The site poses a problem of mixed chemistry: an exposed tyrosine and small aliphatic side chains lie among charged residues of both signs, on a largely helical surface. A binder has to cover the nonpolar parts without stranding the charges. The target is a DUF6262 family protein from Actinomycetes, possibly just one domain of it.

Target sequence: MTTTPTATRTAAALNARRSGIEKMLDRIREALRQMRRERAKITVAAVARRADVSRTFLYQNPTARQLVEDAATATSGQRVRDQAE

Starting binder, a 92-residue minibinder: SRLLREAKRFFARNAGAFMDIPAGIENEEMRDLLDELMDAMALANPRIVRELRRLVAGLSPERRALFDRAIERVERRFDDPALRRFLRYVRQ

Predicted structure:
Amino acid sequence: MTTTPTATRTAAALNARRSGIEKMLDRIREALRQMRRERAKITVAAVARRADVSRTFLYQNPTARQLVEDAATATSGQRVRDQAE
Amino acid sequence: SRLLREAKRFFARNAGAFMDIPAGIENEEMRDLLDELMDAMALANPRIVRELRRLVAGLSPERRALFDRAIERVERRFDDPALRRFLRYVRQ
């Protein structure tokens, strides 16, 4: 199958955007792991700073939002390290 | 709850425009409150909403006036019934 030059250019732009999104999500996952180890309060603002992503991305990307929501729920009110699991 | 689900839907559609409001506020405590408000809507988390209501209830009269003025601006900018209902609940 051959693509036209226009279709090829569009496909390359979409792939670059997807790769950028995947890198941002990876930074968020790493930031959340670090914050959980530290027992830090999980807020969108704090995650954005640590992961070096925009708060807009965290609020608008469904995967990013779910990651933060899950982490915030899991660590709410907990101060004891739970390493026995 | 329906209240939280509707606020989350509003925020998913309006997050970018909503975020411009805290960026223009110099008072750090007020920025933190508006950030907590955004988290409450975005995550639809009852614990975050409860904490936000506690923080608002504990504001000094001076800080409460600043918060109320910011909220009135938010309500006028978006003119959304779900947002108004949610903000009323946050403020009591």

All structures and binding effects here are computed, and would need confirming by experiment. Each step edits the best design so far and is compared with it.

## Step 1: F11M and L43T

In the binder's first helix, F11 rests against target Y59; in its second, L43 lies against target V68 and E69. The model suggests that F11M with L43T leaves affinity lower than before. The variant cannot be placed reliably, so its contacts are unknown. Losing an aromatic ring or shortening the leucine could each cost nonpolar contact.

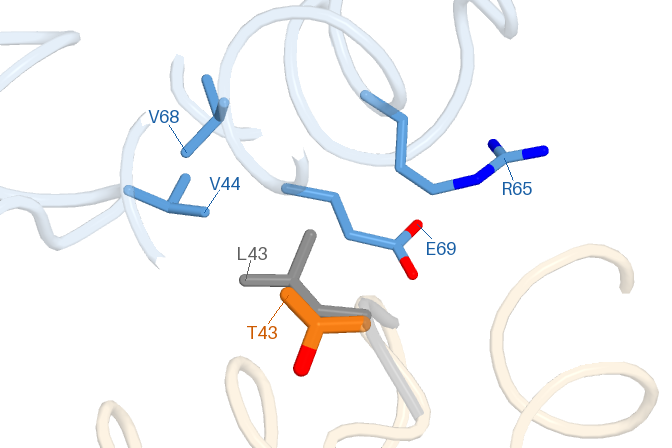
L43T laid onto the earlier pose near target V44, R65, V68 and E69, with the old side chain gray, the new one orange and target residues blue. Each close-up shows one of several predicted models, with close polar atoms joined by dashes; some don't hold up in repeat predictions, and the text doesn't count them.

## Step 2: A12V and R47T

Binder A12, in the first helix, has no lasting target contact, while R47, in the third, touches and hydrogen-bonds to target S76. A12V with R47T greatly boosts predicted affinity, and both edits are carried forward. V12 reaches target R65, and T47 lets go of the target. The added nonpolar contact may outweigh an exposed hydrogen bond, though neither edit is tested alone.

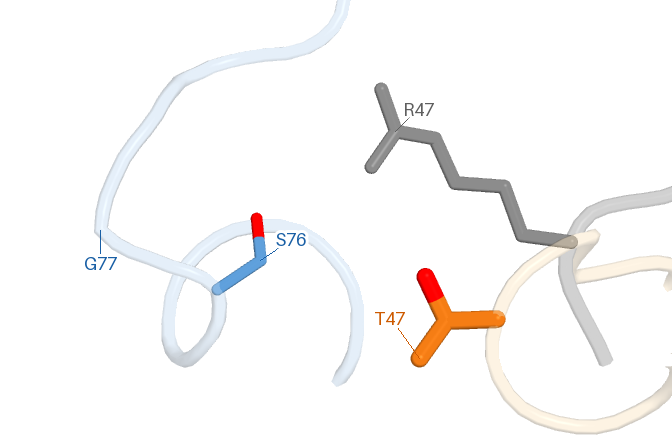
R47T beside target S76 and G77.

## Step 3: D35L and L43S

Next come D35L and L43S in the second helix, where D35 forms a salt bridge with target R55 and L43 touches target V44, V68 and E69. Predicted affinity: much worse. No dependable pose emerges. Removing a charge pair and most of a hydrophobic side chain plausibly weakens both parts of the site.

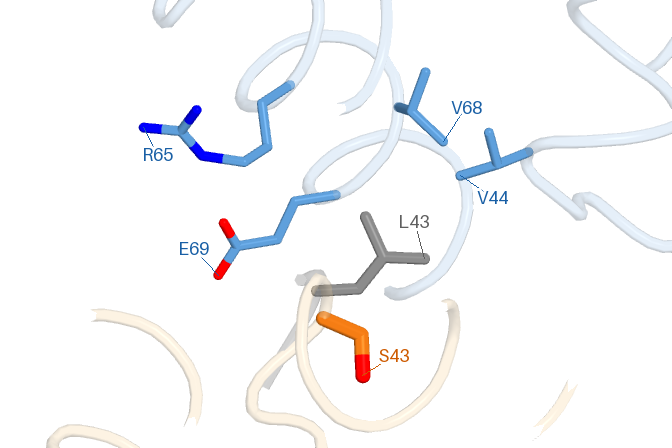
L43S laid onto the earlier pose near target V44, R65, V68 and E69.

## Step 4: K8L and F11A

Binder K8 pairs with target E69 but sits near the like charge of target R65, and F11 covers target Y59. The model suggests that K8L with F11A lowers affinity. L8 leans on R65, while A11 only grazes Y59. Other contacts form, including binder A15 with Y59, but apparently do not repay the lost ring and salt bridge.

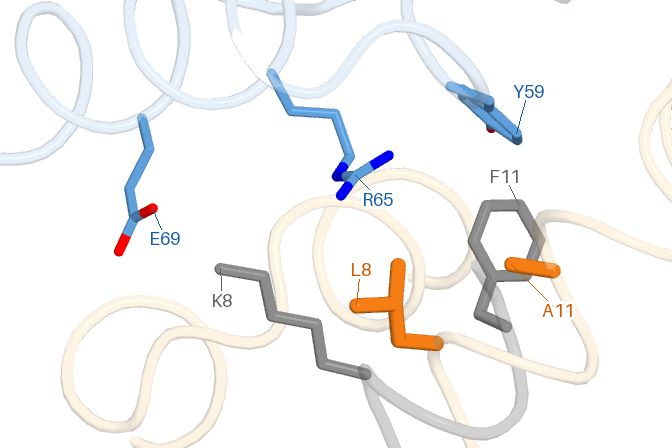
K8L and F11A with target Y59, R65 and E69.

## Step 5: D35Y and A42L

Binder D35 pairs with target R55, and A42, also in the second helix, sits against target Y59. D35Y with A42L severely compromises predicted affinity. Y35 still touches R55, but without a countercharge. L42 reaches Y59 and target R65, while binder M19 loses target T56. The missing salt bridge or crowding beside Y59 could be responsible.

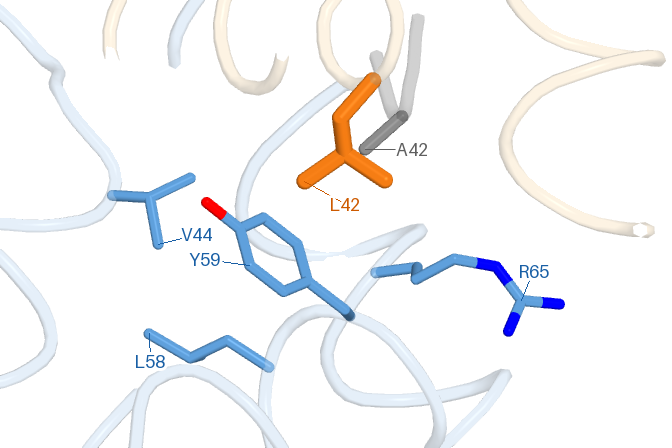
A42L among target V44, L58, Y59 and R65.

## Step 6: A42I and N45I

This step makes A42I, against target Y59, and N45I, at a binder loop residue that just brushes target A72 and T73. Predicted affinity: far lower. The model finds no convincing placement. As in step 5, position 42 may lack room for a larger side chain, although N45I could also disturb the loop.

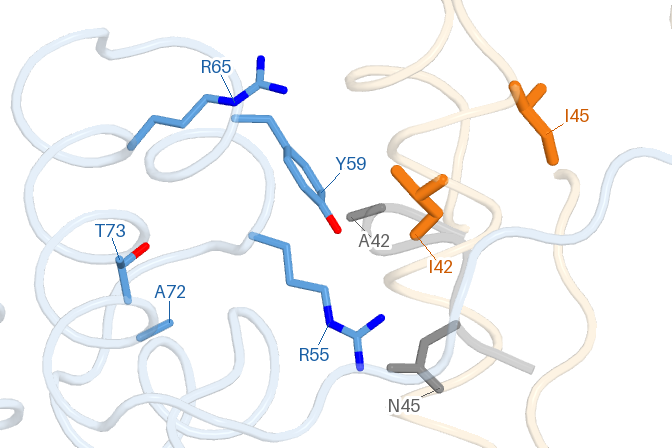
A42I and N45I with target R55, Y59, R65, A72 and T73.

## Step 7: M19L and E51A

Binder M19, in the first helix, spans target R55, T56 and Y59; E51, in the third, makes no steady contact. The model suggests that M19L with E51A leaves affinity much higher, and both edits are kept. L19 holds the same partners, and A51 stays clear. Elsewhere, the backbone of binder V12 hydrogen-bonds to target Q60 and binder N45 to target E69, while L43 loses target V68. Leucine may fill the spot with less flexibility and alanine may steady its helix, but their shares cannot be separated.

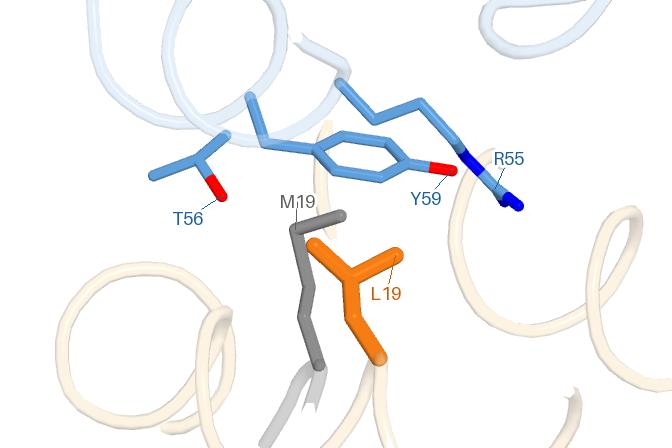
M19L against target R55, T56 and Y59.

## Step 8: D39L and A42M

Binder D39, in the second helix, nestles against target V44 and hydrogen-bonds to its backbone and to target Y59, which binder A42 also touches. D39L with A42M is predicted to weaken binding sharply. The pose is too uncertain to read. Leucine's side chain cannot make those hydrogen bonds, and methionine again adds bulk at 42.

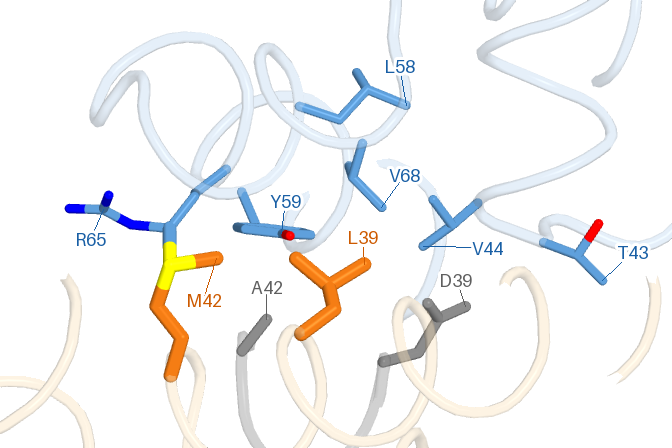
D39L and A42M among target T43, V44, L58, Y59, R65 and V68.

## Step 9: V12Y and P46Q

The edits are V12Y, where the valine touches target Q60 and bonds to it through the backbone, and P46Q, in the third helix without a regular target partner. Predicted affinity: much reduced. Y12 meets target Y59 instead, Q46 stays uninvolved, and the pose shifts. Binder A15, L19 and M38 lose target Q60, T56 and Y59 respectively, suggesting that the large ring displaces the binder.

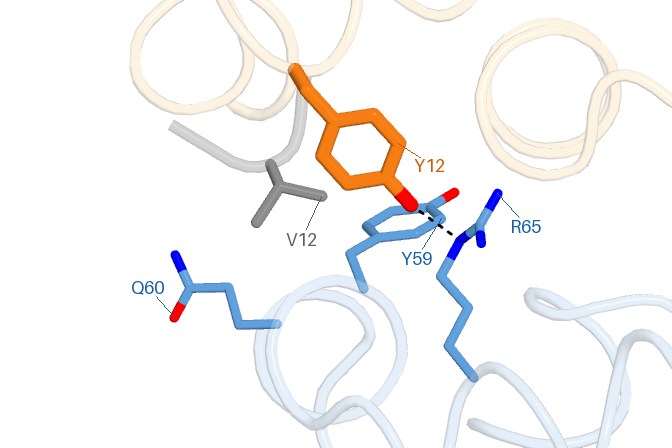
V12Y near target Y59, Q60 and R65.

## Step 10: A15Q and D39E

Binder A15, in the first helix, lies against target Q60, and D39 bonds to target Y59 and the V44 backbone. The model suggests that A15Q with D39E leaves affinity far lower. No trustworthy pose results. Glutamate keeps the charge but may overreach the backbone, and glutamine may crowd Q60.

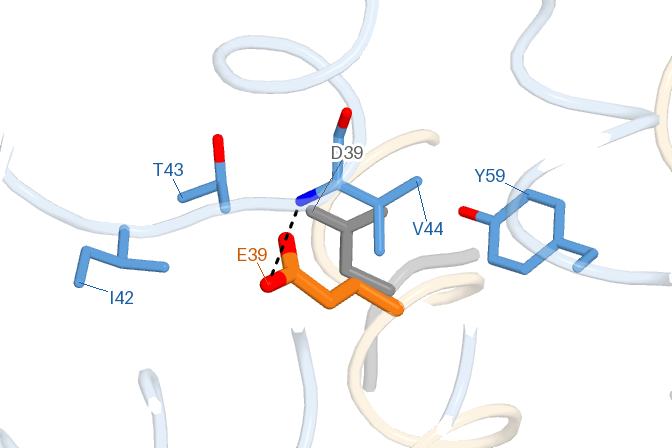
D39E near target I42, T43, V44 and Y59.

## Step 11: P22D and L55K

Neither binder P22, in the first helix, nor binder L55, in the third, has a settled target contact. P22D with L55K boosts predicted affinity, and both edits are carried forward. D22 joins D35 in pairing with target R55, and L43 regains target V68. Binder K55 lands near the like charge of target K41, so the new salt bridge is the likelier benefit, though it is not isolated.

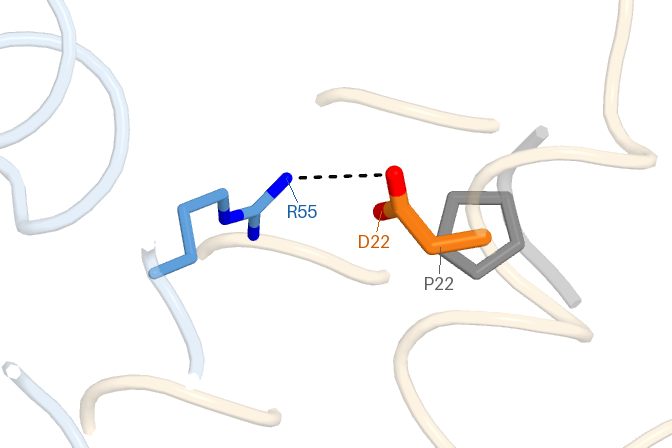
P22D beside target R55.

## Step 12: L19Q and M38F

Next are L19Q, at the leucine spanning target R55, T56 and Y59, and M38F, at a second-helix methionine touching Y59. Predicted affinity: worse. Q19 still touches Y59 and hydrogen-bonds to T56, but F38 only skims R55 and Y59, and binder D39 loses its bond to Y59. A rigid ring may fit here less well than methionine, and the new hydrogen bond may not replace leucine's nonpolar cover.

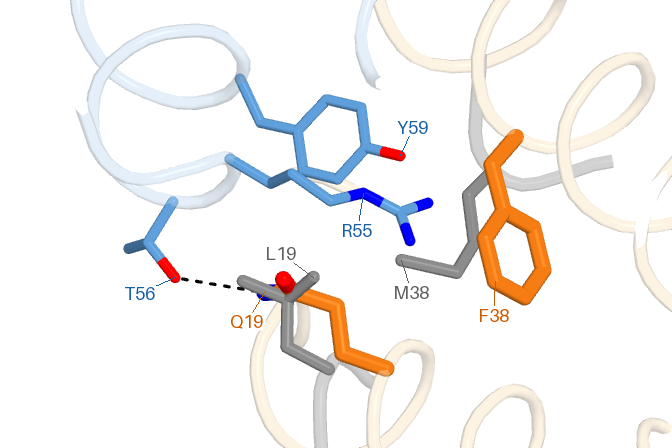
L19Q and M38F with target R55, T56 and Y59.

## Step 13: F11L and D39N

Binder F11 and D39 both meet target Y59, and D39 also bonds to the target V44 backbone. The model suggests that F11L with D39N leaves affinity about where it was, and the best design so far stands. L11 still covers Y59. N39 keeps the backbone bond and touches target T43, but gives up the bond to Y59. Length and hydrogen bonding may matter more than charge at 39, unless the edits offset each other.

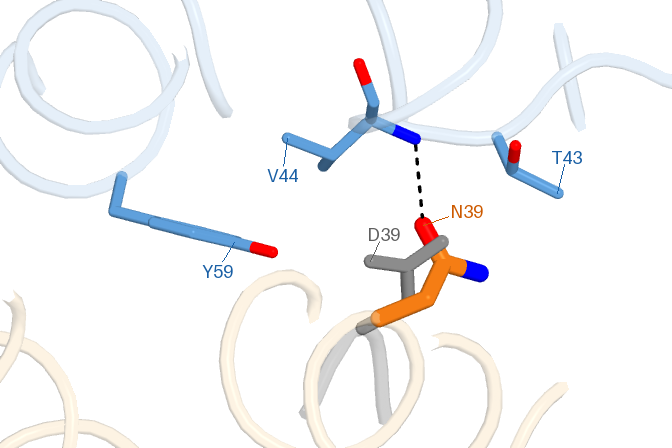
D39N with target T43, V44 and Y59.

## Step 14: A15G and I48V

Binder A15 touches target Q60, and I48, in the third helix, touches target T73. A15G with I48V badly compromises predicted affinity. Both shortened residues lose contact, as does binder V12 with Q60, and N45 loses its hydrogen bond to target E69. These small contacts probably help seat the binder, and glycine may also loosen the helix.

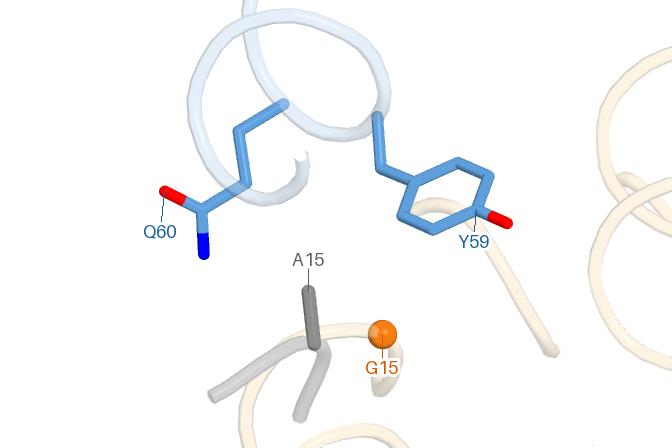
A15G near target Y59 and Q60.

## Step 15: D22Y and E36R

This step makes D22Y, at an aspartate paired with target R55, and E36R, at a second-helix glutamate just within reach of target K41. Predicted affinity: much worse. Y22 scarcely meets R55, R36 brings positive charge near K41, and binder D39 loses its bond to target Y59. Both edits plausibly spoil the charge match.

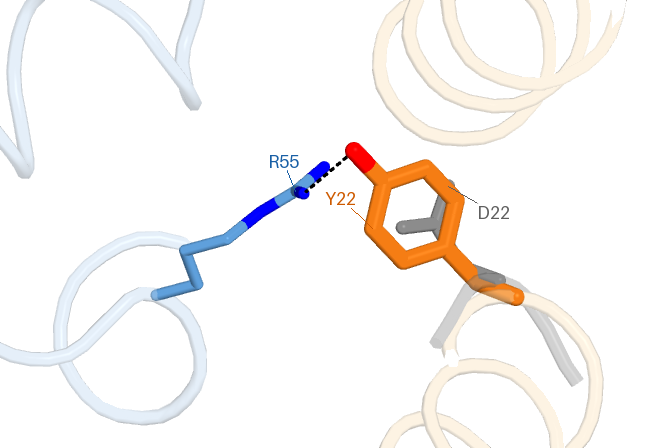
D22Y beside target R55.

## Step 16: F11Y and D22Y

Binder F11 lies against target Y59, and D22 pairs with target R55. The model suggests that F11Y with D22Y leaves affinity far lower. The binding mode is unresolved. D22Y is shared with step 15, which points toward the lost salt bridge and leaves the effect of the added hydroxyl at 11 uncertain.

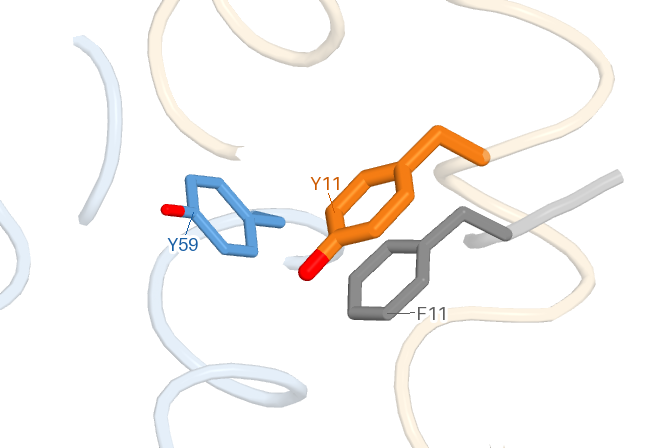
F11Y beside target Y59.

## Step 17: F11L and L43Y

Binder F11 touches target Y59, and L43 lies across target R65, V68 and E69. F11L with L43Y compromises predicted affinity. L11 keeps Y59, while Y43 trades R65 for target A72, and binder N45 loses E69. Since F11L appears tolerated in step 13, the bulkier tyrosine is the likelier cause.

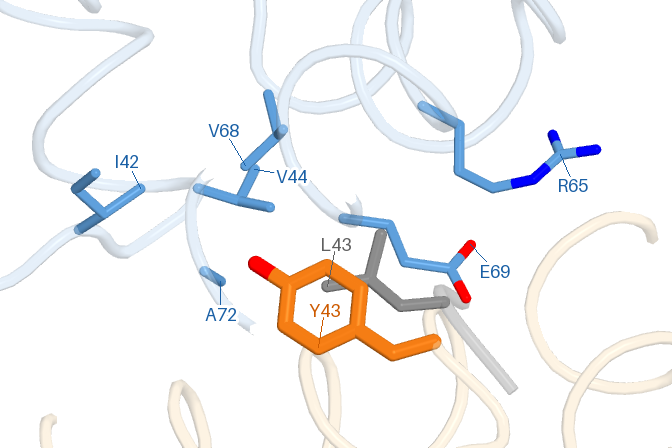
L43Y among target I42, V44, R65, V68, E69 and A72.

## What the predictions favor

The best design overall comes from step 11 and carries A12V, M19L, P22D, R47T, E51A and L55K. Its interface is modelled with confidence, and its predicted affinity is far above that of the start.

Final sequence: SRLLREAKRFFVRNAGAFLDIDAGIENEEMRDLLDELMDAMALANPTIVRALRRKVAGLSPERRALFDRAIERVERRFDDPALRRFLRYVRQ

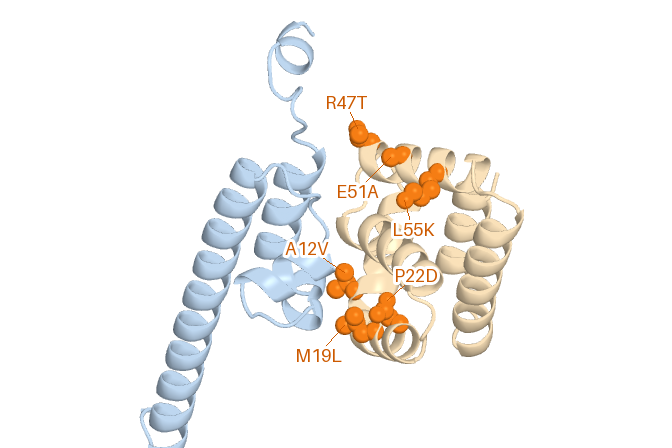
The final complex, with the target pale blue, the binder pale orange and side chains that differ from the start as orange spheres.

The predictions favor a close nonpolar fit around target Y59: binder phenylalanine or perhaps leucine at 11, leucine at 19, methionine at 38 and alanine at 42. Binder V12 and A15 suit target Q60, while L43, N45 and I48 follow the target helix from R65 to T73. Target R55 is best met by aspartates at binder 22 and 35, and the target V44 backbone by a short hydrogen-bond acceptor, aspartate or asparagine, at binder 39.

They disfavor enlarging binder 42, placing tyrosine at 12 or 43, trimming 15, 43 or 48, lengthening 39, and removing the acids facing R55. Every edit is tested in a pair, so the preferences seen repeatedly, such as keeping 42 small, are the firmest.